How do you grip a surface made of greasy side chains and exposed backbone? This site on the energy transducer TonB, from a Deltaproteobacteria bacterium, spreads both across helices, a proline-rich loop and a strand, offering a nanobody few polar side chains to pair with. Every structure and outcome here was computed, and none was measured at the bench.

Target: MARKLGLEGKVVVSFLLTKQGEVKEIRIEESSSHKLLDENAVDTIKKCSSLFPVPPTDVKVRLPISYRLERAFKE

Starting nanobody: EVQLVESGGGQVETGGSLRLSCQASGSISDILSMAWFRQRPGKEREFVATIIFALGLATYGSSVKGRFTISRDNAKSTVYLQMNSLKPEDTAVYYCYAKTRSGVSWGQGTQVTVSS

Co-folded model of the target and the binder:
């Protein structure tokens, strides 16, 4: 969705990464000011939860996600 | 199976810098993410930083944010931890970690000592 609209921004998401390898309590800590980018960031974290480390104790994690437009090469 | 070897630990003065390396070998194509954890004297092992290979994203524990940077080489078999503005409370054994499709692997650890 975000790339179809040409949006750019940075979202900082926090979540609890459990010692069982689960991602819980996902929150937007710093909004991109674009609702679609913020929602995409949360969805990405949910979909990719199995990629994160399995810590020995539960940790709160902050993850910055940047969205950038592909710029056409000029000249 | 993945084997991890840390290097770059040592003693440094407060305010100094160190760069840790973790070289992965074996079934490296199975690695999904790599991370650094540390164990301070008398404390439990705690999260320091991770880099998620497929997403190209990195995140950090709150105590090291802005001071430490995790990075990965283009060959995808080595990760680094650049540690700047070191403090005595950063003194710990630092462990490399890999999450793979089949499980997790830990390195043996490298000692970092930050003197006053």
């Amino acid at each position: 969705m975000a790339r179809k609209l040409g949006l750019e921004g940075k979202v900082v998401v926090s979540f609890l990464l459990t010692k069982q390898g689960e991602v819980k309590e996902i929150r937007i800590e710093e909004s991109s000011s674009h609702k679609l980018l913020d929602e995409n960031a949360v969805d990405t974290i949910k979909k990719c939860s199995s990629l994160f480390p399995v810590p020995p104790t539960d940790v709160k994690v902050r993850l910055p996600i940047s969205y950038r437009l592909e710029r056409a090469f000029k000249e | 199976e993945v084997q991890l070897v840390e290097s770059g630990g040592g003693q440094v003065e407060t305010g100094g810098s160190l760069r840790l390396s973790c070289q992965a070998s074996g079934s490296i194509s199975d690695i999904l993410s790599m991370a650094w954890f540390r164990q301070r004297p008398g404390k439990e092992r705690e999260f320091v930083a991770t880099i998620i290979f497929a997403l190209g994203l990195a995140t950090y524990g709150s105590s090291v944010k802005g001071r430490f940077t995790i990075s990965r080489d283009n060959a995808k078999s080595t990760v680094y931890l650049q540690m700047n503005s070191l403090k005595p409370e950063d003194t710990a054994v630092y462990y490399c970690y890999a999450k793979t499709r089949s499980g997790v692997s830990w390195g043996q650890g490298t000692q970092v000592t930050v003197s006053s």

Numbering runs sequentially along each chain, without an antibody scheme. Each variant was built on the running best, initially the starting design, and compared with it.

## Variant 1: L55P/G56N/T59V/Y97W

L55P/G56N/T59V/Y97W strengthened the predicted association and became the running best. In CDR2, Val59 gave up threonine's hydrogen bond to the backbone of target Arg62 but reached the target's Phe15 and Phe52. Pro55 kept target Cys48, while Asn56 found no steady partner. In CDR3, Trp97 stayed on target Pro53. The pose shifted, pairing binder Tyr60 with the Arg62 backbone, and no single edit can claim the gain.

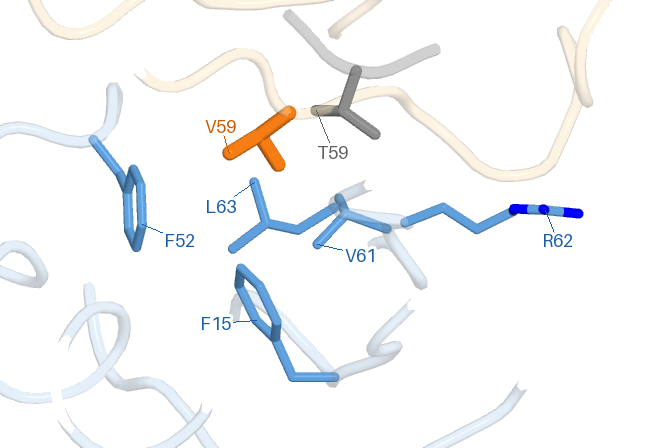
T59V near target Phe15, Phe52, Val61, Arg62 and Leu63, with the old side chain gray, the new one orange and the target blue. Dashes in these pictures mark polar contacts in a single prediction; the text goes by what most predictions agree on, which may be fewer bonds.

## Variant 2: A58P/V59T

Next came A58P/V59T, which greatly helped predicted binding and was carried forward. Thr59 kept only Phe52 and Val61 of valine's target partners, and Pro58, like alanine, merely grazed the target strand. Elsewhere, binder Thr50 reached target Phe52 and binder Leu57 reached target Cys48. Proline may have stiffened CDR2 usefully, though the edits were not separated here.

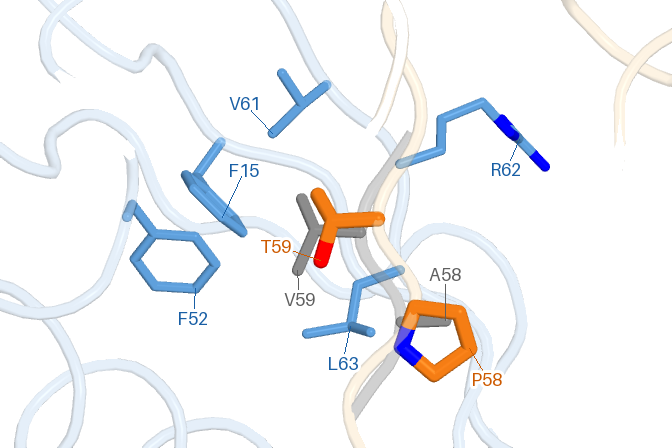
A58P/V59T beside target Phe52, Val61, Arg62 and Leu63.

## Variant 3: A35G/P55V/L57I/T59S

Modeling suggested that, with A35G/P55V/L57I/T59S, the binder lost much of its affinity. No reliable pose emerged. Pro55, Leu57 and Thr59 had all rested against the target, so much of CDR2's footing changed at once, leaving the cause unclear.

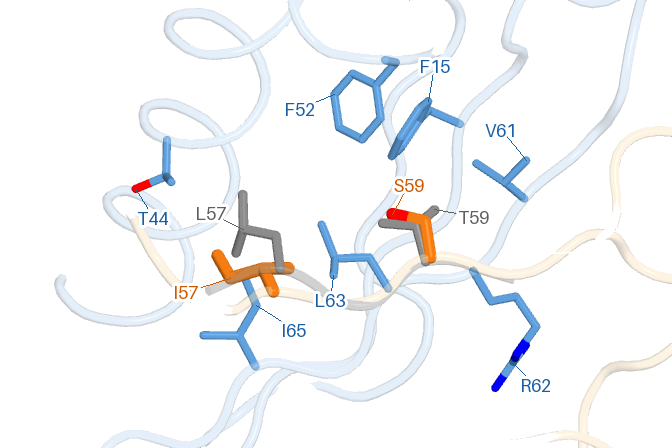
L57I/T59S laid onto the earlier pose, near target Thr44, Phe52, Val61, Leu63 and Ile65.

## Variant 4: P58L

On this prediction, P58L would make binding much weaker. Leucine only brushed target Arg62, Leu63 and Pro64, just as proline had, and binder Lys99 lost target Leu51. With so little direct contact at stake, the likelier cost was losing proline's restraint on the backbone.

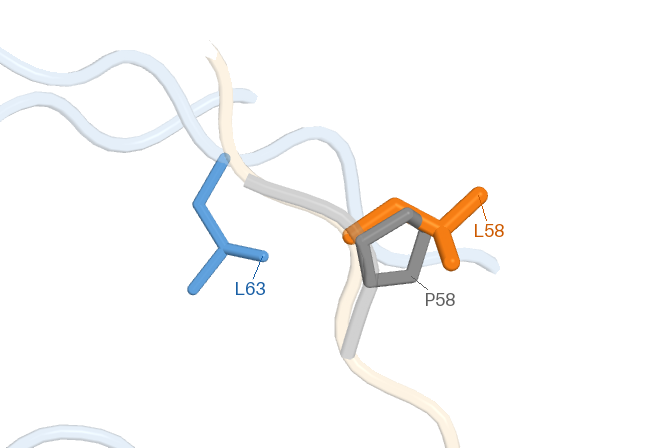
P58L next to target Leu63.

## Variant 5: L32S/A35V/T50V/T59W

Relative to the running best, L32S/A35V/T50V/T59W sharply weakened the predicted association. The model could not place this binder with confidence. Serine removed a greasy CDR1 partner for target Leu51, and tryptophan added bulk where threonine had met target Phe52 and Val61. Either could have hurt, as could the valines.

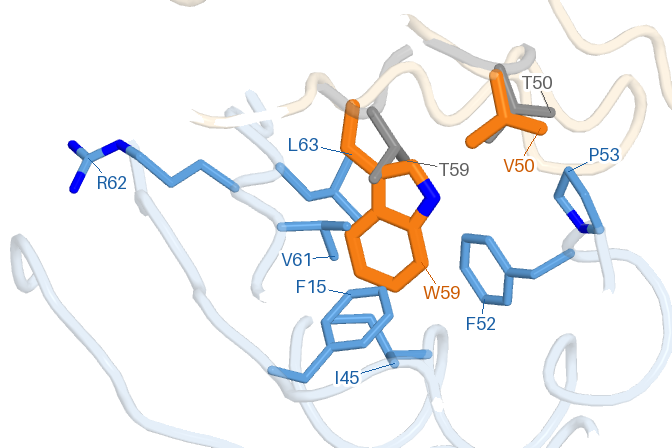
T50V/T59W superimposed on the earlier pose, near target Phe52, Pro53, Val61 and Leu63.

## Variant 6: D30S/F53I/W97Y/R101S

Consider D30S/F53I/W97Y/R101S, which hurt predicted binding. Only position 97 held a steady target contact before or after, with tyrosine taking tryptophan's place on Pro53. Binder Thr50 also lost target Phe52. The smaller ring was a natural suspect, but the other edits could have acted indirectly.

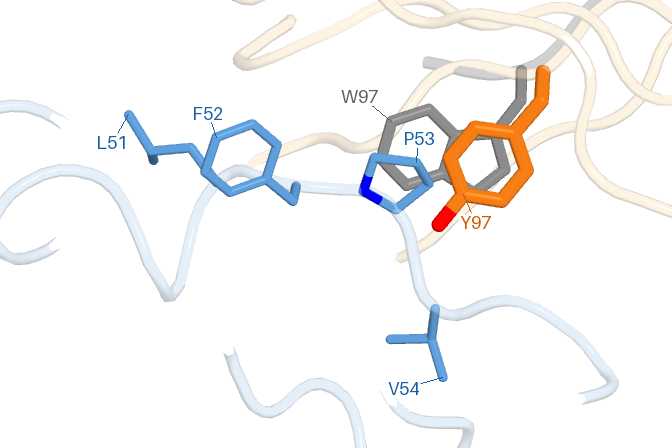
W97Y beside target Leu51, Phe52, Pro53 and Val54.

## Variant 7: T50I

With T50I, the modeled binder lost a great deal of affinity. Threonine had touched target Phe52 and Pro53, whereas isoleucine kept just Phe52, and binder Pro55 and Leu57 both left target Cys48. The longer branch probably nudged CDR2 out of place, despite suiting a greasy site chemically.

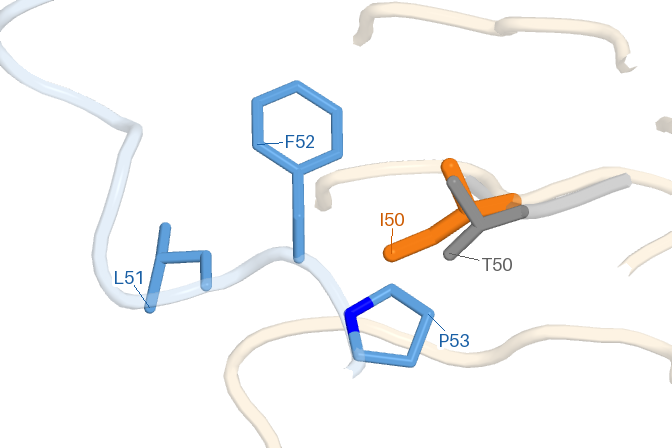
T50I against target Leu51, Phe52 and Pro53.

## Variant 8: K99R

K99R was predicted to make binding essentially no different, and lysine stayed. In CDR3, arginine preserved the contact with target Leu51 and added hydrogen bonds to the backbone of target Ser50 and Phe52. Such bonds may only have repaid the cost of displacing water.

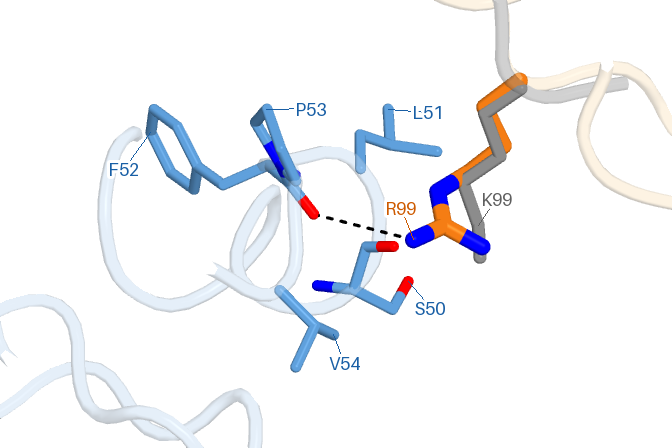
K99R near target Ser50, Leu51 and Phe52.

## Variant 9: L57I

L57I greatly weakened the computed association. Leucine had bridged the target's helix, at Thr44 and Cys48, and its strand, at Leu63 and Ile65. Isoleucine held only Leu63. The two are isomers, so shape seemed responsible: branching nearer the backbone apparently shortened the useful reach.

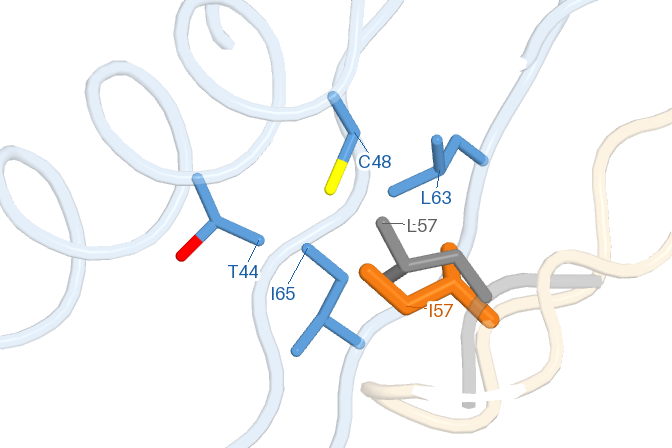
L57I among target Thr44, Cys48, Leu63 and Ile65.

## Variant 10: P58S

Now take P58S, which badly hurt predicted binding. Serine skimmed the same target residues as proline, but the contacts gained in variant 2, binder Thr50 on target Phe52 and binder Leu57 on target Cys48, disappeared. With both a greasy and a small polar replacement faring poorly, proline's ring looked important for shaping the loop.

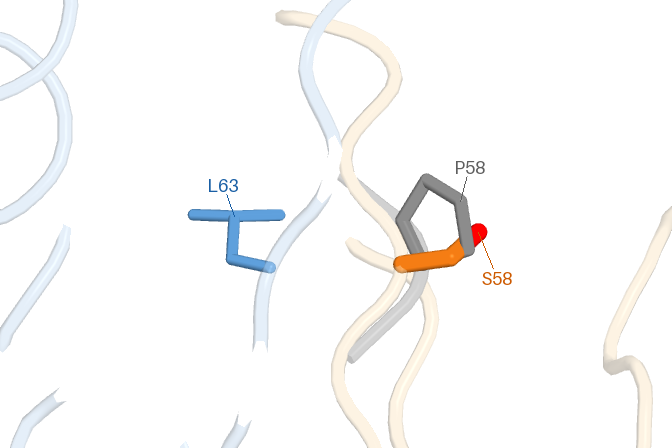
P58S next to target Leu63.

## Variant 11: T59G

Modeling suggested that the binder gained affinity with T59G, making this the new running best. Threonine's packing against target Phe52 and Val61 gave way to a light touch along the strand. Binder Leu57 left the target helix, while binder Ser33 packed against target Leu51 and binder Pro55 reached target Thr44. Removing the side chain perhaps let the surfaces settle together better.

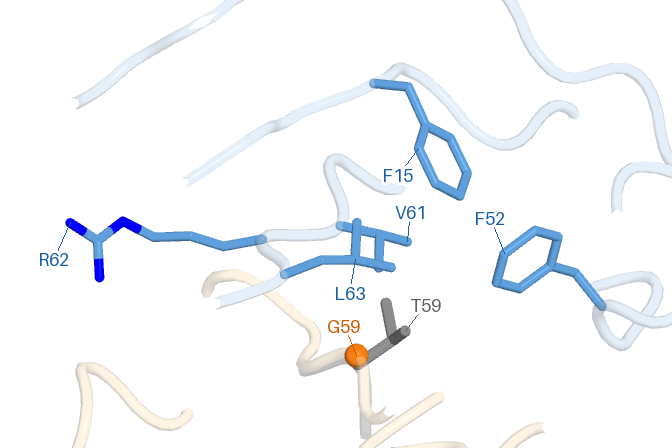
T59G near target Phe52, Val61, Arg62 and Leu63.

## Variant 12: T50V/I52G/L57F/P58A

On this prediction, T50V/I52G/L57F/P58A would make binding weaker. Gly52 abandoned isoleucine's target partners, Leu51 and Phe52, which Phe57 picked up while losing target Ile65. Val50 added target Pro53, and Ala58 stayed peripheral. The new packing may not have offset losing both isoleucine and proline.

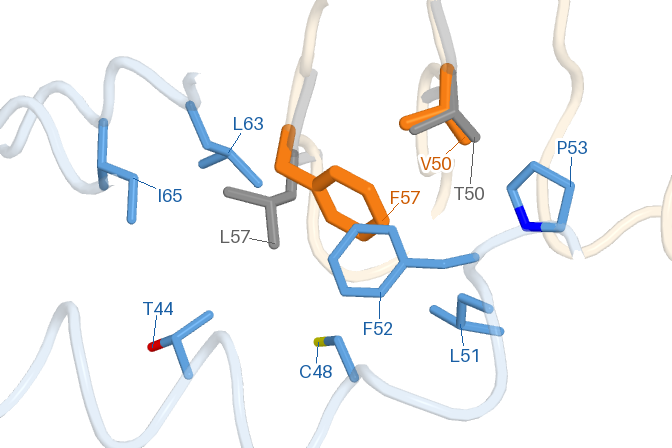
T50V/L57F among target Cys48, Leu51, Phe52, Pro53 and Leu63.

## Variant 13: L32R

Relative to the running best, L32R left the predicted association about the same and was not kept. Arginine lay against target Leu51 as leucine had, its hydrocarbon stem presumably doing the same job.

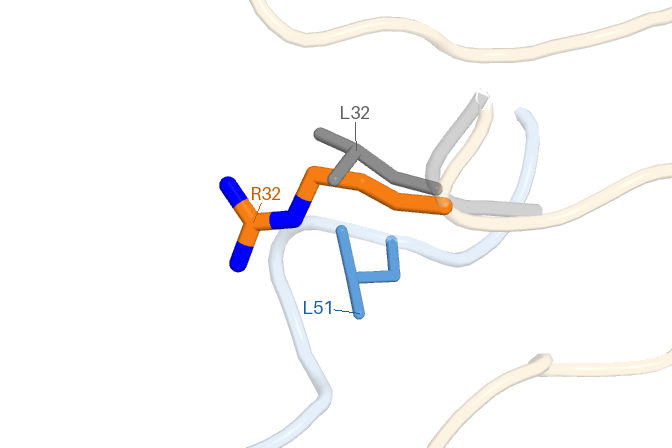
L32R beside target Leu51.

## Variant 14: G59T/W97Y

Then came G59T/W97Y, which hurt predicted binding severely. Thr59 packed against target Phe52, Val61 and Leu63, and Tyr97 remained on target Pro53. However, the packing that had arrived with glycine, at binder Ser33 and Pro55, was gone, suggesting that the earlier fit had partly returned.

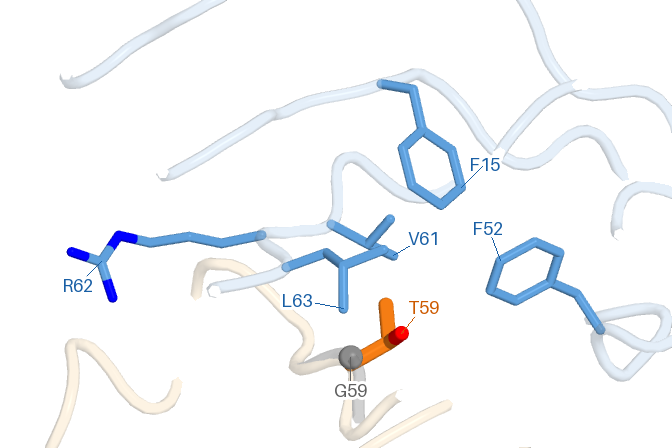
G59T near target Phe52, Val61 and Leu63.

## Variant 15: W97Y

With W97Y alone, the modeled binder lost affinity. Tyrosine kept target Pro53 and hydrogen-bonded to the backbone of target Val54, and binder Phe37 gained target Pro55 and Pro56. Yet binder Ser33 and Lys99 lost packing on target Leu51, and binder Pro55 left target Thr44. The decline was milder than in variant 14, again favoring Gly59.

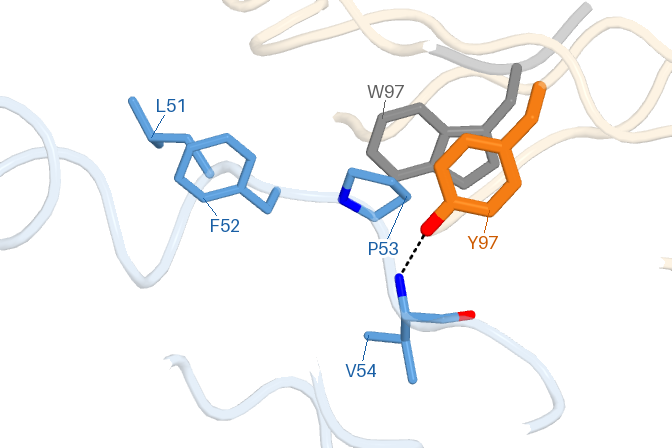
W97Y against target Leu51, Phe52, Pro53 and Val54.

## Variant 16: W97F

W97F was predicted to make binding weaker. Phenylalanine also sat on target Pro53, and binder Lys99 gained hydrogen bonds to the target backbone, but Ser33 and Pro55 of the binder lost the same packing as before. Since both smaller aromatics fell short, tryptophan's broad face seemed to matter.

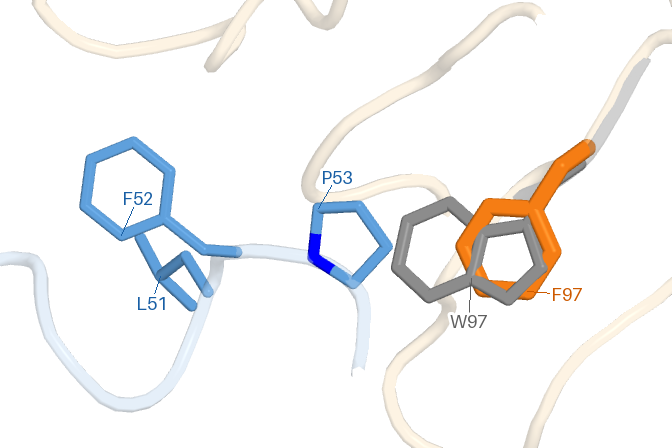
W97F against target Leu51, Phe52 and Pro53.

## Variant 17: I52L/G59Y

I52L/G59Y drastically weakened the computed association. There was no trustworthy pose to inspect. Tyrosine may have crowded the target strand that glycine had skirted, though reshaping the binder's contact with target Leu51 and Phe52 through I52L could also have contributed.

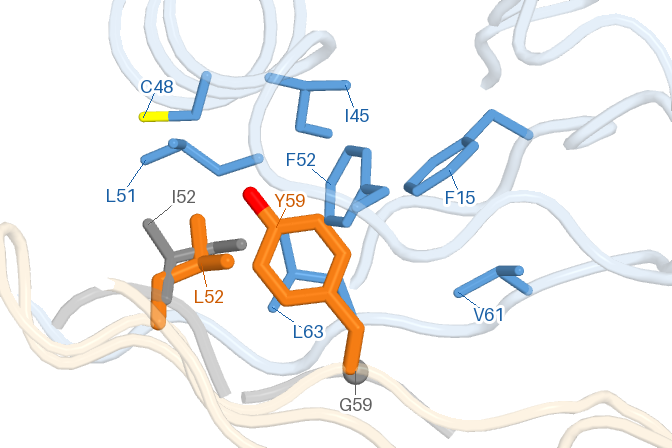
I52L/G59Y near target Leu51, Phe52, Val61 and Leu63.

## Variant 18: P55Y/W97A

Consider P55Y/W97A, which did great harm to predicted binding. Tyr55 retained proline's target partners, Thr44 and Cys48, but Ala97 no longer reached target Pro53, and packing on target Leu51 thinned. Losing the aromatic ring was the likelier cause, though Tyr55 was never tested alone.

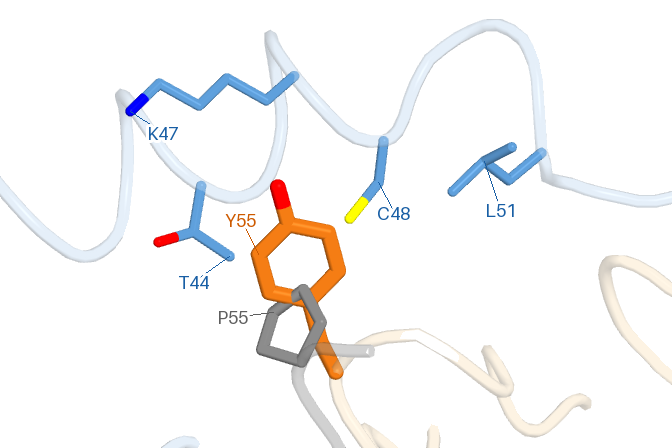
P55Y beside target Thr44, Lys47, Cys48 and Leu51.

## What the target wants

The overall best was variant 11, carrying L55P/G56N/A58P/T59G/Y97W. It had a confidently modeled interface and was predicted to bind far better than the start.

Final nanobody: EVQLVESGGGQVETGGSLRLSCQASGSISDILSMAWFRQRPGKEREFVATIIFAPNLPGYGSSVKGRFTISRDNAKSTVYLQMNSLKPEDTAVYYCWAKTRSGVSWGQGTQVTVSS

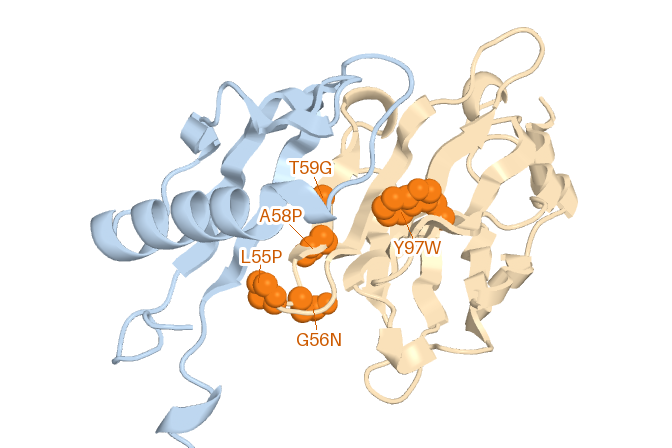
The final complex, with the target pale blue, the binder pale orange and side chains that differ from the start as orange spheres.

The predictions favor nonpolar cover for the target's Leu51, Phe52 and Pro53, supplied by the binder's Leu32, Phe37, Phe47, Thr50, Ile52 and Trp97. Binder Pro55 meets the target helix, Leu57 covers the strand, and Tyr60 and Ser62 pair with that strand's backbone.

Within that arrangement, they favor tryptophan's large ring at binder position 97, a compact threonine at 50, leucine's reach at 57, a rigid proline at 58 and no side chain at 59. Positions 32 and 99 tolerate arginine. They argue against isoleucine at 50 or 57, smaller rings at 97, replacing Pro58 and, less certainly, bulk at 59. Extra hydrogen bonds are no guarantee of a predicted gain on this surface, where shape appears to count for more.